Researcher: This site on V-type ATP synthase subunit F, from the Terrabacteria group, mixes greasy side chains with charged helices and exposed backbone. How can a nanobody cover the first while satisfying the rest?

Target: MDELVLFSNKSEAILFKAIGFLVHVVKDEEEITEILKELPKEVKVIAYDTFFTSFFTEYTKNQKQLYPLYLPLPFNTEDEGKAISEMKESIRKSIGIDLL

Starting nanobody: EVQLVESGGGLVQAGGSLRLSCVASGITISNNQMAWYRQPPGNERDWVATILGAYKVYADSVKGRFTVSRDNAKNTLYLQMNSLEPEDTATYYCWDQYNGIWGQGTLVTVSS

This is the structural model for those sequences.
């Protein structure tokens, strides 16, 4: 159940629970850091609001491991529905996880 | 030997276009999460675009001007850069998140 995690600073991100994400609505990078320390081993995808791109760029730039995938997710764009559909298909093809 | 090699950088006038290539050898990049980053002179490396399959996402500063794509038959990642601005001047790097590999970079200079 906890294979897909989402970090965002926007409360509307809670809607992603309906498609299988464990959603963390966070205020700052410190909260992200604390949650990352305790992530379950079964987490395969960490999607993050592009608001946190600087943090995740630094966090991941030296990683040499398959999982989790760190995947930027834009919010408040005209193409959100298309982006979500393409993201779901790409995750399924890459790691075999179906989103609802 | 495993490596990513960027090419296609150069000097271009503002408003112009360039197409960058990132050729992978020793690994297959199809279905991998790949990204383009850039490092402006004297600054930190900034995210430009990410691709995973058909899923493509861009930094706000380049959205609508840059297009990331992949040709699996050629094992090559591309970045099409249009309407270039002097602020796009940087060394551009490709990154394979799955393998944790960076390319050596290709310099793009946009003159006004």
């Amino acid at each position: 159940m906890d294979e897909l995690v989402l970090f965002s600073n926007k409360s509307e991100a809670i809607l992603f629970k309906a498609i299988g994400f464990l959603v963390h609505v966070v205020k700052d990078e410190e909260e992200i850091t604390e949650i990352l320390k305790e992530l379950p081993k079964e987490v395969k995808v960490i999607a993050y609001d592009t608001f946190f791109t600087s943090f995740f760029t630094e966090y991941t730039k030296n990683q040499k491991q398959l999982y989790p995938l760190y995947l930027p997710l834009p919010f408040n764009t005209e193409d959100e529905g298309k982006a979500i559909s393409e993201m779901k298909e790409s995750i399924r093809k890459s790691i075999g996880i179906d989103l609802l | 030997e495993v490596q990513l090699v960027e090419s296609g950088g150069g000097l271009v006038q503002a408003g112009g276009s360039l197409r960058l290539s990132c050729v992978a050898s020793g690994i297959t990049i199809s279905n991998n999460q790949m990204a383009w980053y850039r490092q402006p002179p004297g600054n930190e490396r900034d995210w430009v675009a990410t691709i995973l399959g058909a899923y493509k996402v861009y930094a706000d500063s380049v959205k609508g001007r840059f297009t990331v794509s992949r040709d699996n038959a050629k094992n090559t990642l591309y970045l099409q850069m249009n309407s270039l601005e002097p602020e796009d001047t940087a060394t551009y790097y490709c990154w394979d998140q799955y393998n944790g590999i960076w390319g050596q970079g290709t310099l793009v200079t946009v003159s006004s």

Modeller: Its CDR2 lies against the target's L71, P72 and the helix around S90, while CDR3 reaches the loop near target L66. Numbering is sequential along each chain, not by an antibody scheme. All structures and mutation effects here come from prediction, not measurement.

Researcher: With that nanobody as the template, what does G53P+Y55L do in CDR2?

Modeller: Predicted binding is far weaker, and no reliable pose emerges. The binder's Y55 covers target L71, A83, E86 and M87 and hydrogen-bonds to the P72 backbone. Leucine cannot make that bond, and proline may distort the loop.

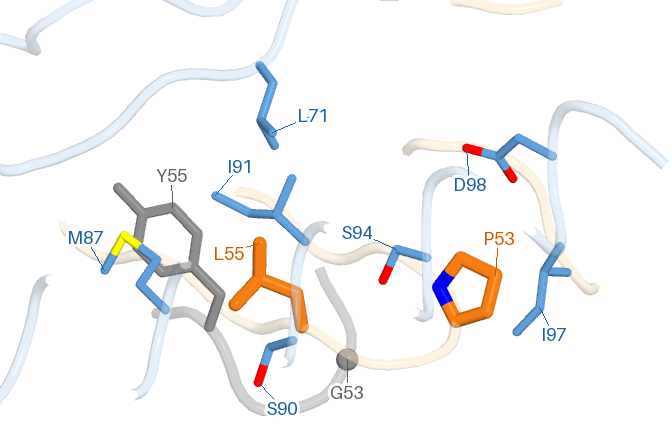
G53P+Y55L near target L71, M87 and S90, with old side chains gray, new ones orange and target residues blue. Throughout, dashed lines are the polar contacts of just the one model drawn; some don't hold up in repeat predictions, and the text doesn't count them.

Researcher: What about L52F+A54D?

Modeller: It comes out ahead in the prediction and becomes the template. The binder's F52 keeps leucine's contacts with target L71 and S90 and adds L69, I91 and S94, plausibly filling a hydrophobic patch. Binder D54 retains alanine's backbone hydrogen bond to target S90.

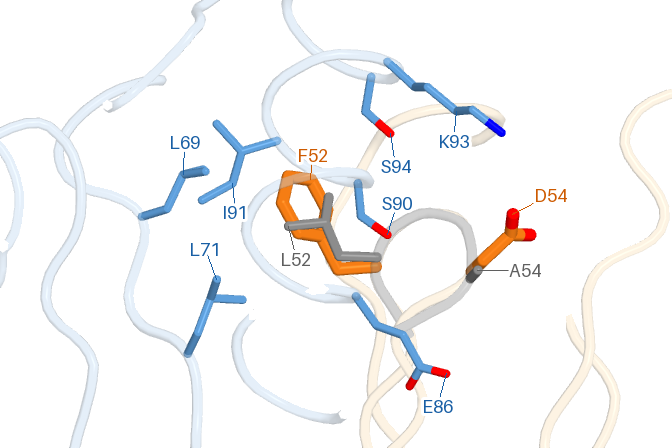
L52F+A54D beside target L69, L71, S90 and I91.

Researcher: And N31D+Y55R, involving CDR1 too?

Modeller: The calculation strongly disfavors it and finds no dependable pose. The binder's N31 only grazes target S94, whereas Y55 is well packed. A flexible, charged arginine may be a poor replacement for that ring.

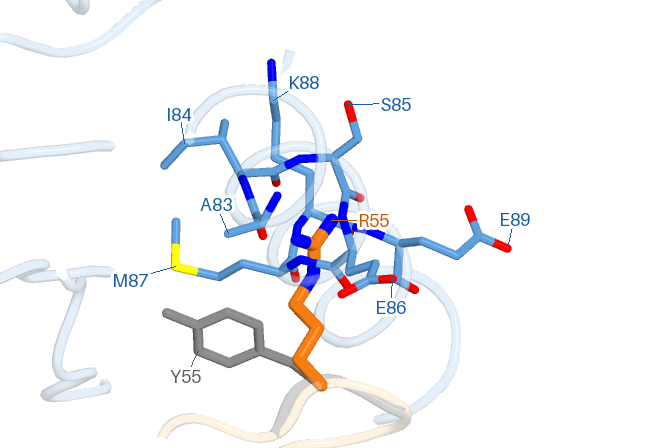
Y55R laid onto the earlier design's pose, near target A83, E86 and M87.

Researcher: How does F52V+N99G fare?

Modeller: It falls far behind in the prediction, with no trustworthy placement. Valine is probably too short to span target L69, I91 and S94 as phenylalanine does. The binder's N99 hardly meets target K64, though glycine could loosen CDR3.

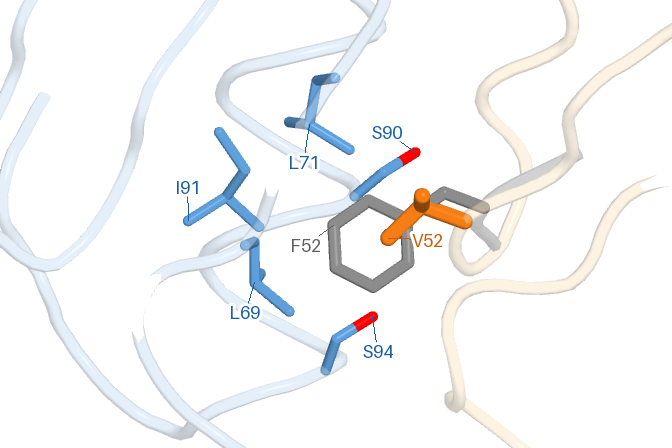
F52V facing target L69, L71, I91 and S94.

Researcher: Next, Y55F+Y98K?

Modeller: Predicted binding is about unchanged, so the template stays. The binder's F55 loses its hydrogen bonds to target P72 and S90 but picks up L71 and L73, which may compensate. Binder K98 rests against target L66, as tyrosine does.

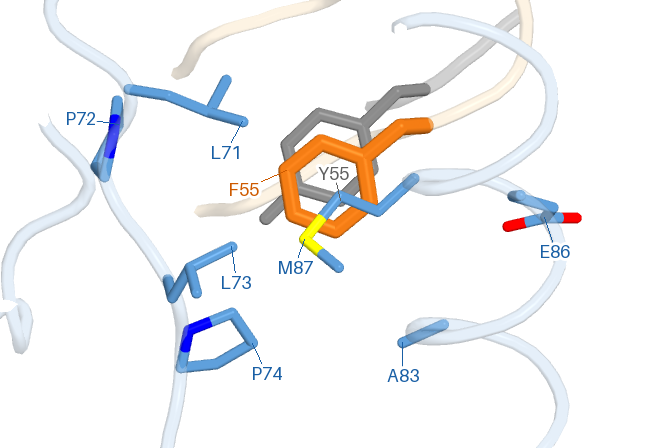
Y55F among target L71, P72, L73 and M87.

Researcher: And F52L+Y55F?

Modeller: Here predicted binding is weaker. The binder's F55 again lacks the bond to target P72, and L52 no longer reaches target S94. Since Y55F is tolerated in the previous step, the smaller residue at 52 is the likelier cause.

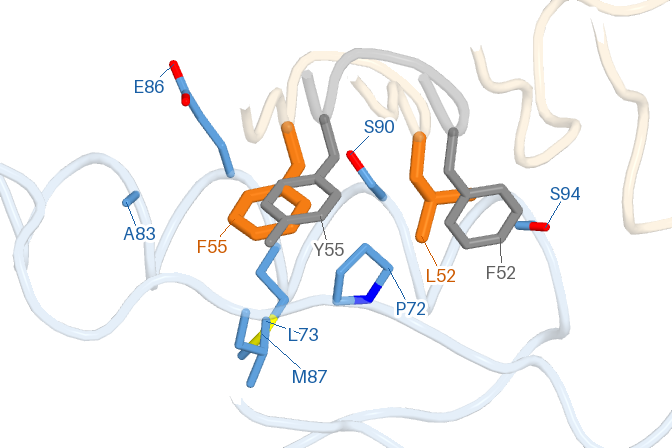
F52L+Y55F with target P72, M87, S90 and S94.

Researcher: What happens with F52W+G53I?

Modeller: The calculation favors it, and it is the new template. The binder's W52 keeps phenylalanine's contacts and extends to target I95. Where glycine only skims target S90, isoleucine lies against S90, K93 and S94. Both probably bury more surface, and new backbone hydrogen bonds join binder K56 to target E86 and binder Y98 to target Q65.

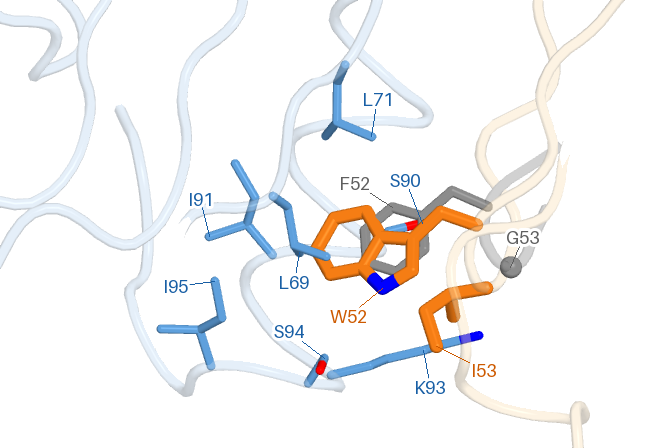
F52W+G53I against target L69, I91, K93, S94 and I95.

Researcher: In CDR3, what about Q97S+Y98R?

Modeller: Predicted binding is stronger, so both mutations join the template. The binder's R98 keeps the backbone bond to target Q65 and the packing on L66. However, S97 gives up glutamine's bond to the Q65 backbone, and binder Y37 loses one to target T57. The contacts do not explain the gain.

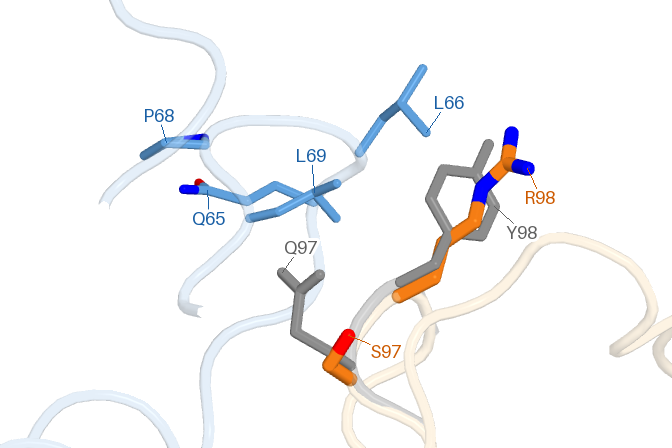
Q97S+Y98R near target Q65 and L66.

Researcher: How about Q33Y+D54N?

Modeller: It is heavily disfavored by the calculation, without a credible pose. The binder's Q33 hydrogen-bonds to the target's Y70 backbone and touches L71, where a bulky ring may not fit. Asparagine also removes the charge behind binder D54's salt bridge with target K93.

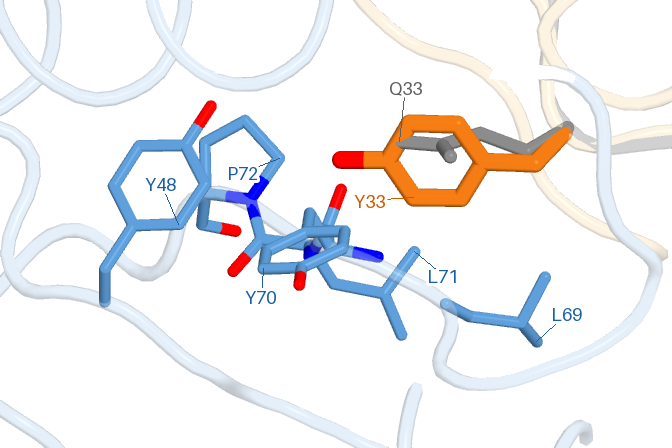
Q33Y laid onto the earlier design's pose, beside target Y70 and L71.

Researcher: And I53V+D54N?

Modeller: The prediction puts it level with the template, which is kept. Valine loses target S94. Asparagine loses the salt bridge to target K93 but also the like charge near E89, perhaps an even trade. This makes Q33Y the main suspect in the previous step.

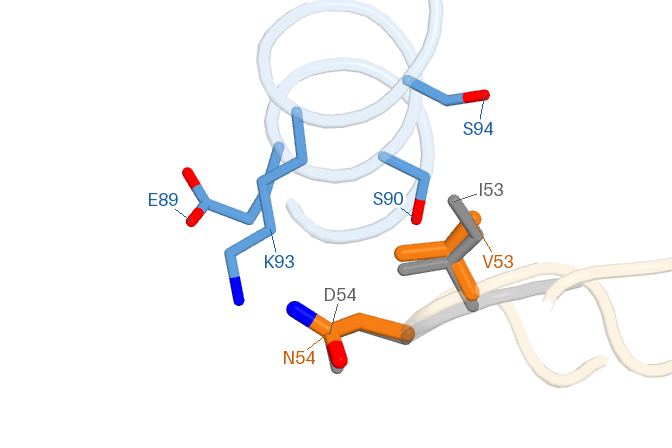
I53V+D54N beside target E89, S90, K93 and S94.

Researcher: What does Q33P+R98W do?

Modeller: Predicted binding is much weaker, and the pose is uncertain. Proline cannot supply glutamine's hydrogen bond to the target's Y70 backbone, and tryptophan might crowd the target's Q65 and L66. Either could be responsible.

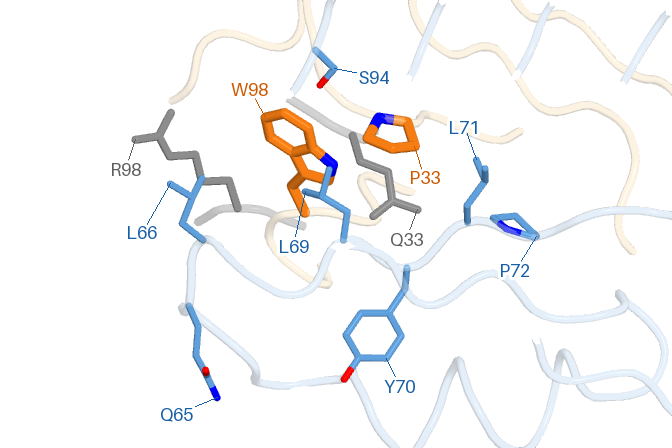
Q33P+R98W near target Q65, L66, Y70 and L71.

Researcher: What about D54T+Y55F?

Modeller: It comes out well behind in the prediction. The binder's T54 gains hydrogen bonds to target S90 and the E86 backbone but loses the K93 salt bridge, while F55 loses the bond to target P72. Each loss is tolerated in an earlier step, so their combination, or threonine's branched shape, may be the problem.

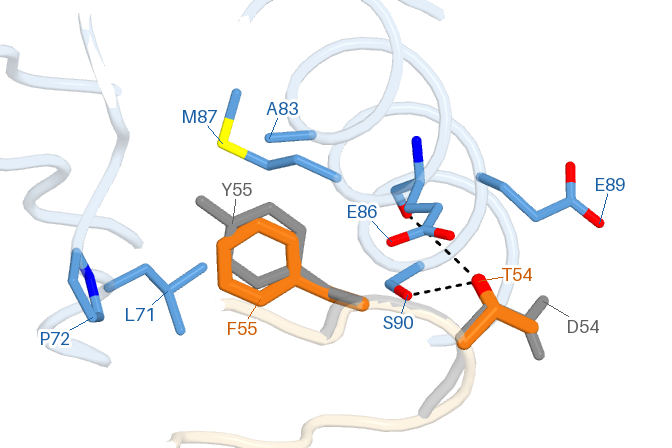
D54T+Y55F with target P72, E86, E89 and S90.

Researcher: And S97L+R98L?

Modeller: The calculation strongly disfavors the pair. The binder's L97, like serine, makes little contact. L98 still touches target L66 but lacks the backbone bond to Q65. Bonds from binder W52 to target S90 and binder W102 to target K61 also vanish, suggesting a wider shift.

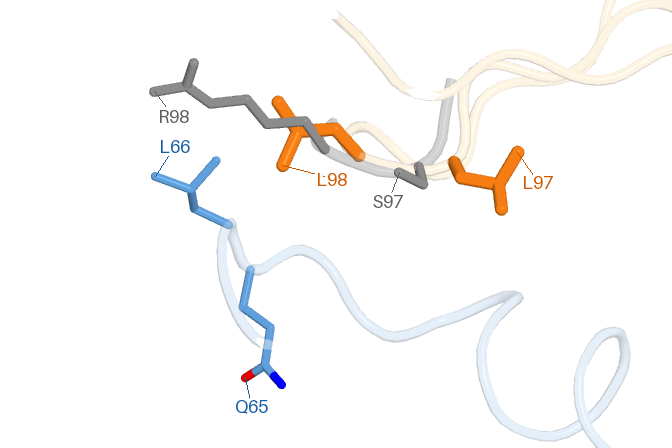
S97L+R98L beside target Q65 and L66.

Researcher: How does Y55V+V57T fare?

Modeller: Far weaker binding is predicted, with no settled pose. Valine probably cannot fill the ring's space by target A83 and M87. Threonine adds a hydroxyl where the binder's V57 meets the nonpolar rings of target P72 and P74.

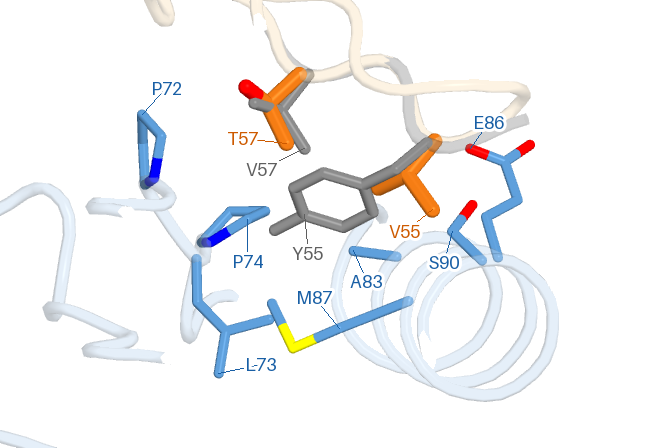
Y55V+V57T laid onto the earlier design's pose, near target P72, P74 and M87.

Researcher: What about T50Y+W95Y, in CDR2 and CDR3?

Modeller: It trails badly in the prediction. The binder's Y50 touches target P72 just as threonine does, while Y95 only brushes the target T60 that tryptophan covers. Binder Q33, W47 and I53 also lose packing, so the extra bulk at 50 may pry the surfaces apart.

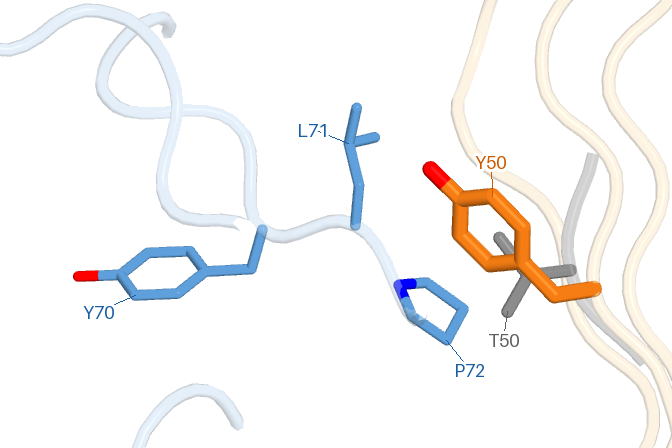
T50Y next to target Y70, L71 and P72.

Researcher: And W52G+V57F?

Modeller: This is strongly disfavored by the calculation, and no convincing pose remains. Glycine removes the ring that spans target L69, L71, I91 and I95. Phenylalanine may also be too large for valine's place against target P72 and P74.

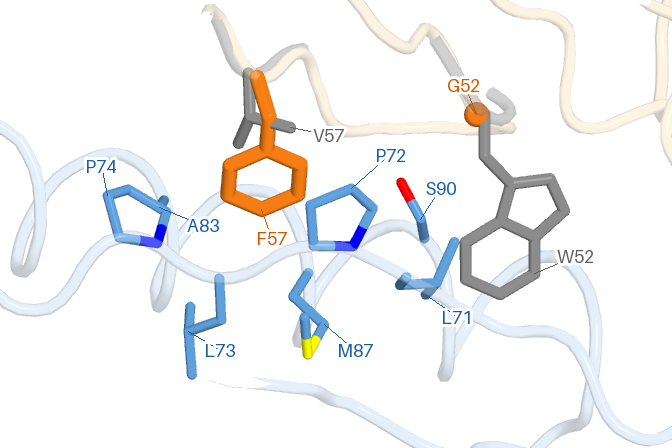
W52G+V57F laid onto the earlier design's pose, near target L71, P72, P74 and S90.

Researcher: What does D54Y+R98S give?

Modeller: Predicted binding drops sharply. The binder's Y54 leans on target K93 but loses the salt bridge and the backbone bond to S90. Binder S98 loses both target Q65 and L66. CDR2 and CDR3 each seem to give up an anchor.

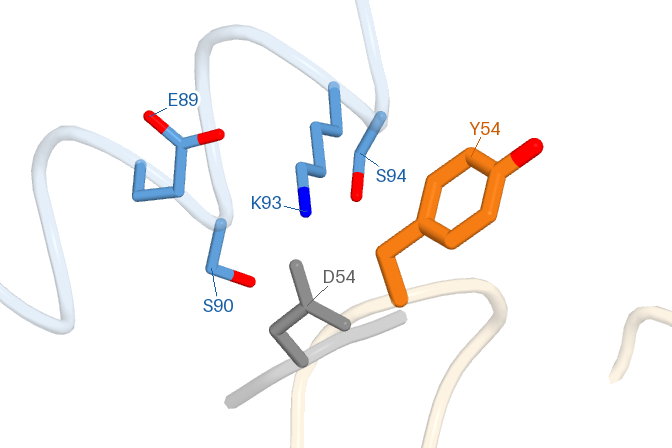
D54Y beside target E89, S90 and K93.

Researcher: Which design is best overall, and what does this target want?

Modeller: The best carries L52W+G53I+A54D+Q97S+Y98R. It comes out far ahead of the start in the prediction, with a confidently modelled interface.

Final nanobody: EVQLVESGGGLVQAGGSLRLSCVASGITISNNQMAWYRQPPGNERDWVATIWIDYKVYADSVKGRFTVSRDNAKNTLYLQMNSLEPEDTATYYCWDSRNGIWGQGTLVTVSS

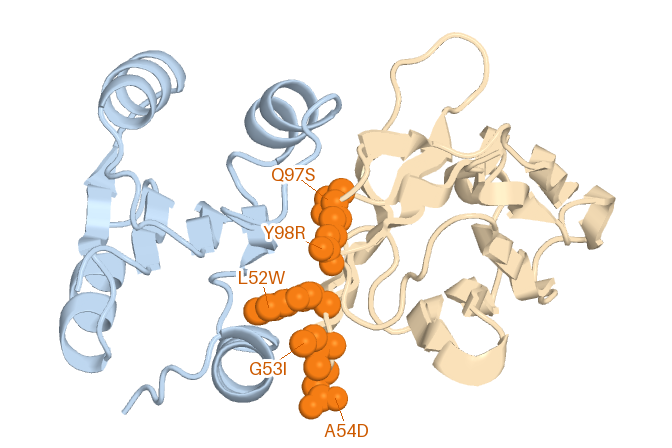
The final complex, with the target pale blue, the binder pale orange and side chains that differ from the start as orange spheres.

Modeller: Because the mutations come in pairs, individual roles are inferred. The predictions favor a large aromatic at binder 52, over target L69, L71, I91 and I95, with a branched hydrophobic side chain at 53. They favor another ring, preferably tyrosine, at binder 55 against target M87. At binder 54, aspartate or asparagine fits beside target E89 and K93.

Elsewhere, the favored designs keep binder Q33 bonded to the target's Y70 backbone, compact residues at binder 50 and 57 over target P72, and binder W95 on target T60. In CDR3, serine at 97 with arginine at 98 is favored, the latter holding target Q65 and L66. The calculations argue against shrinking binder 52, removing the ring at 55, replacing Q33 with tyrosine or proline, and losing the backbone hydrogen bonds to the target's S90 and Q65.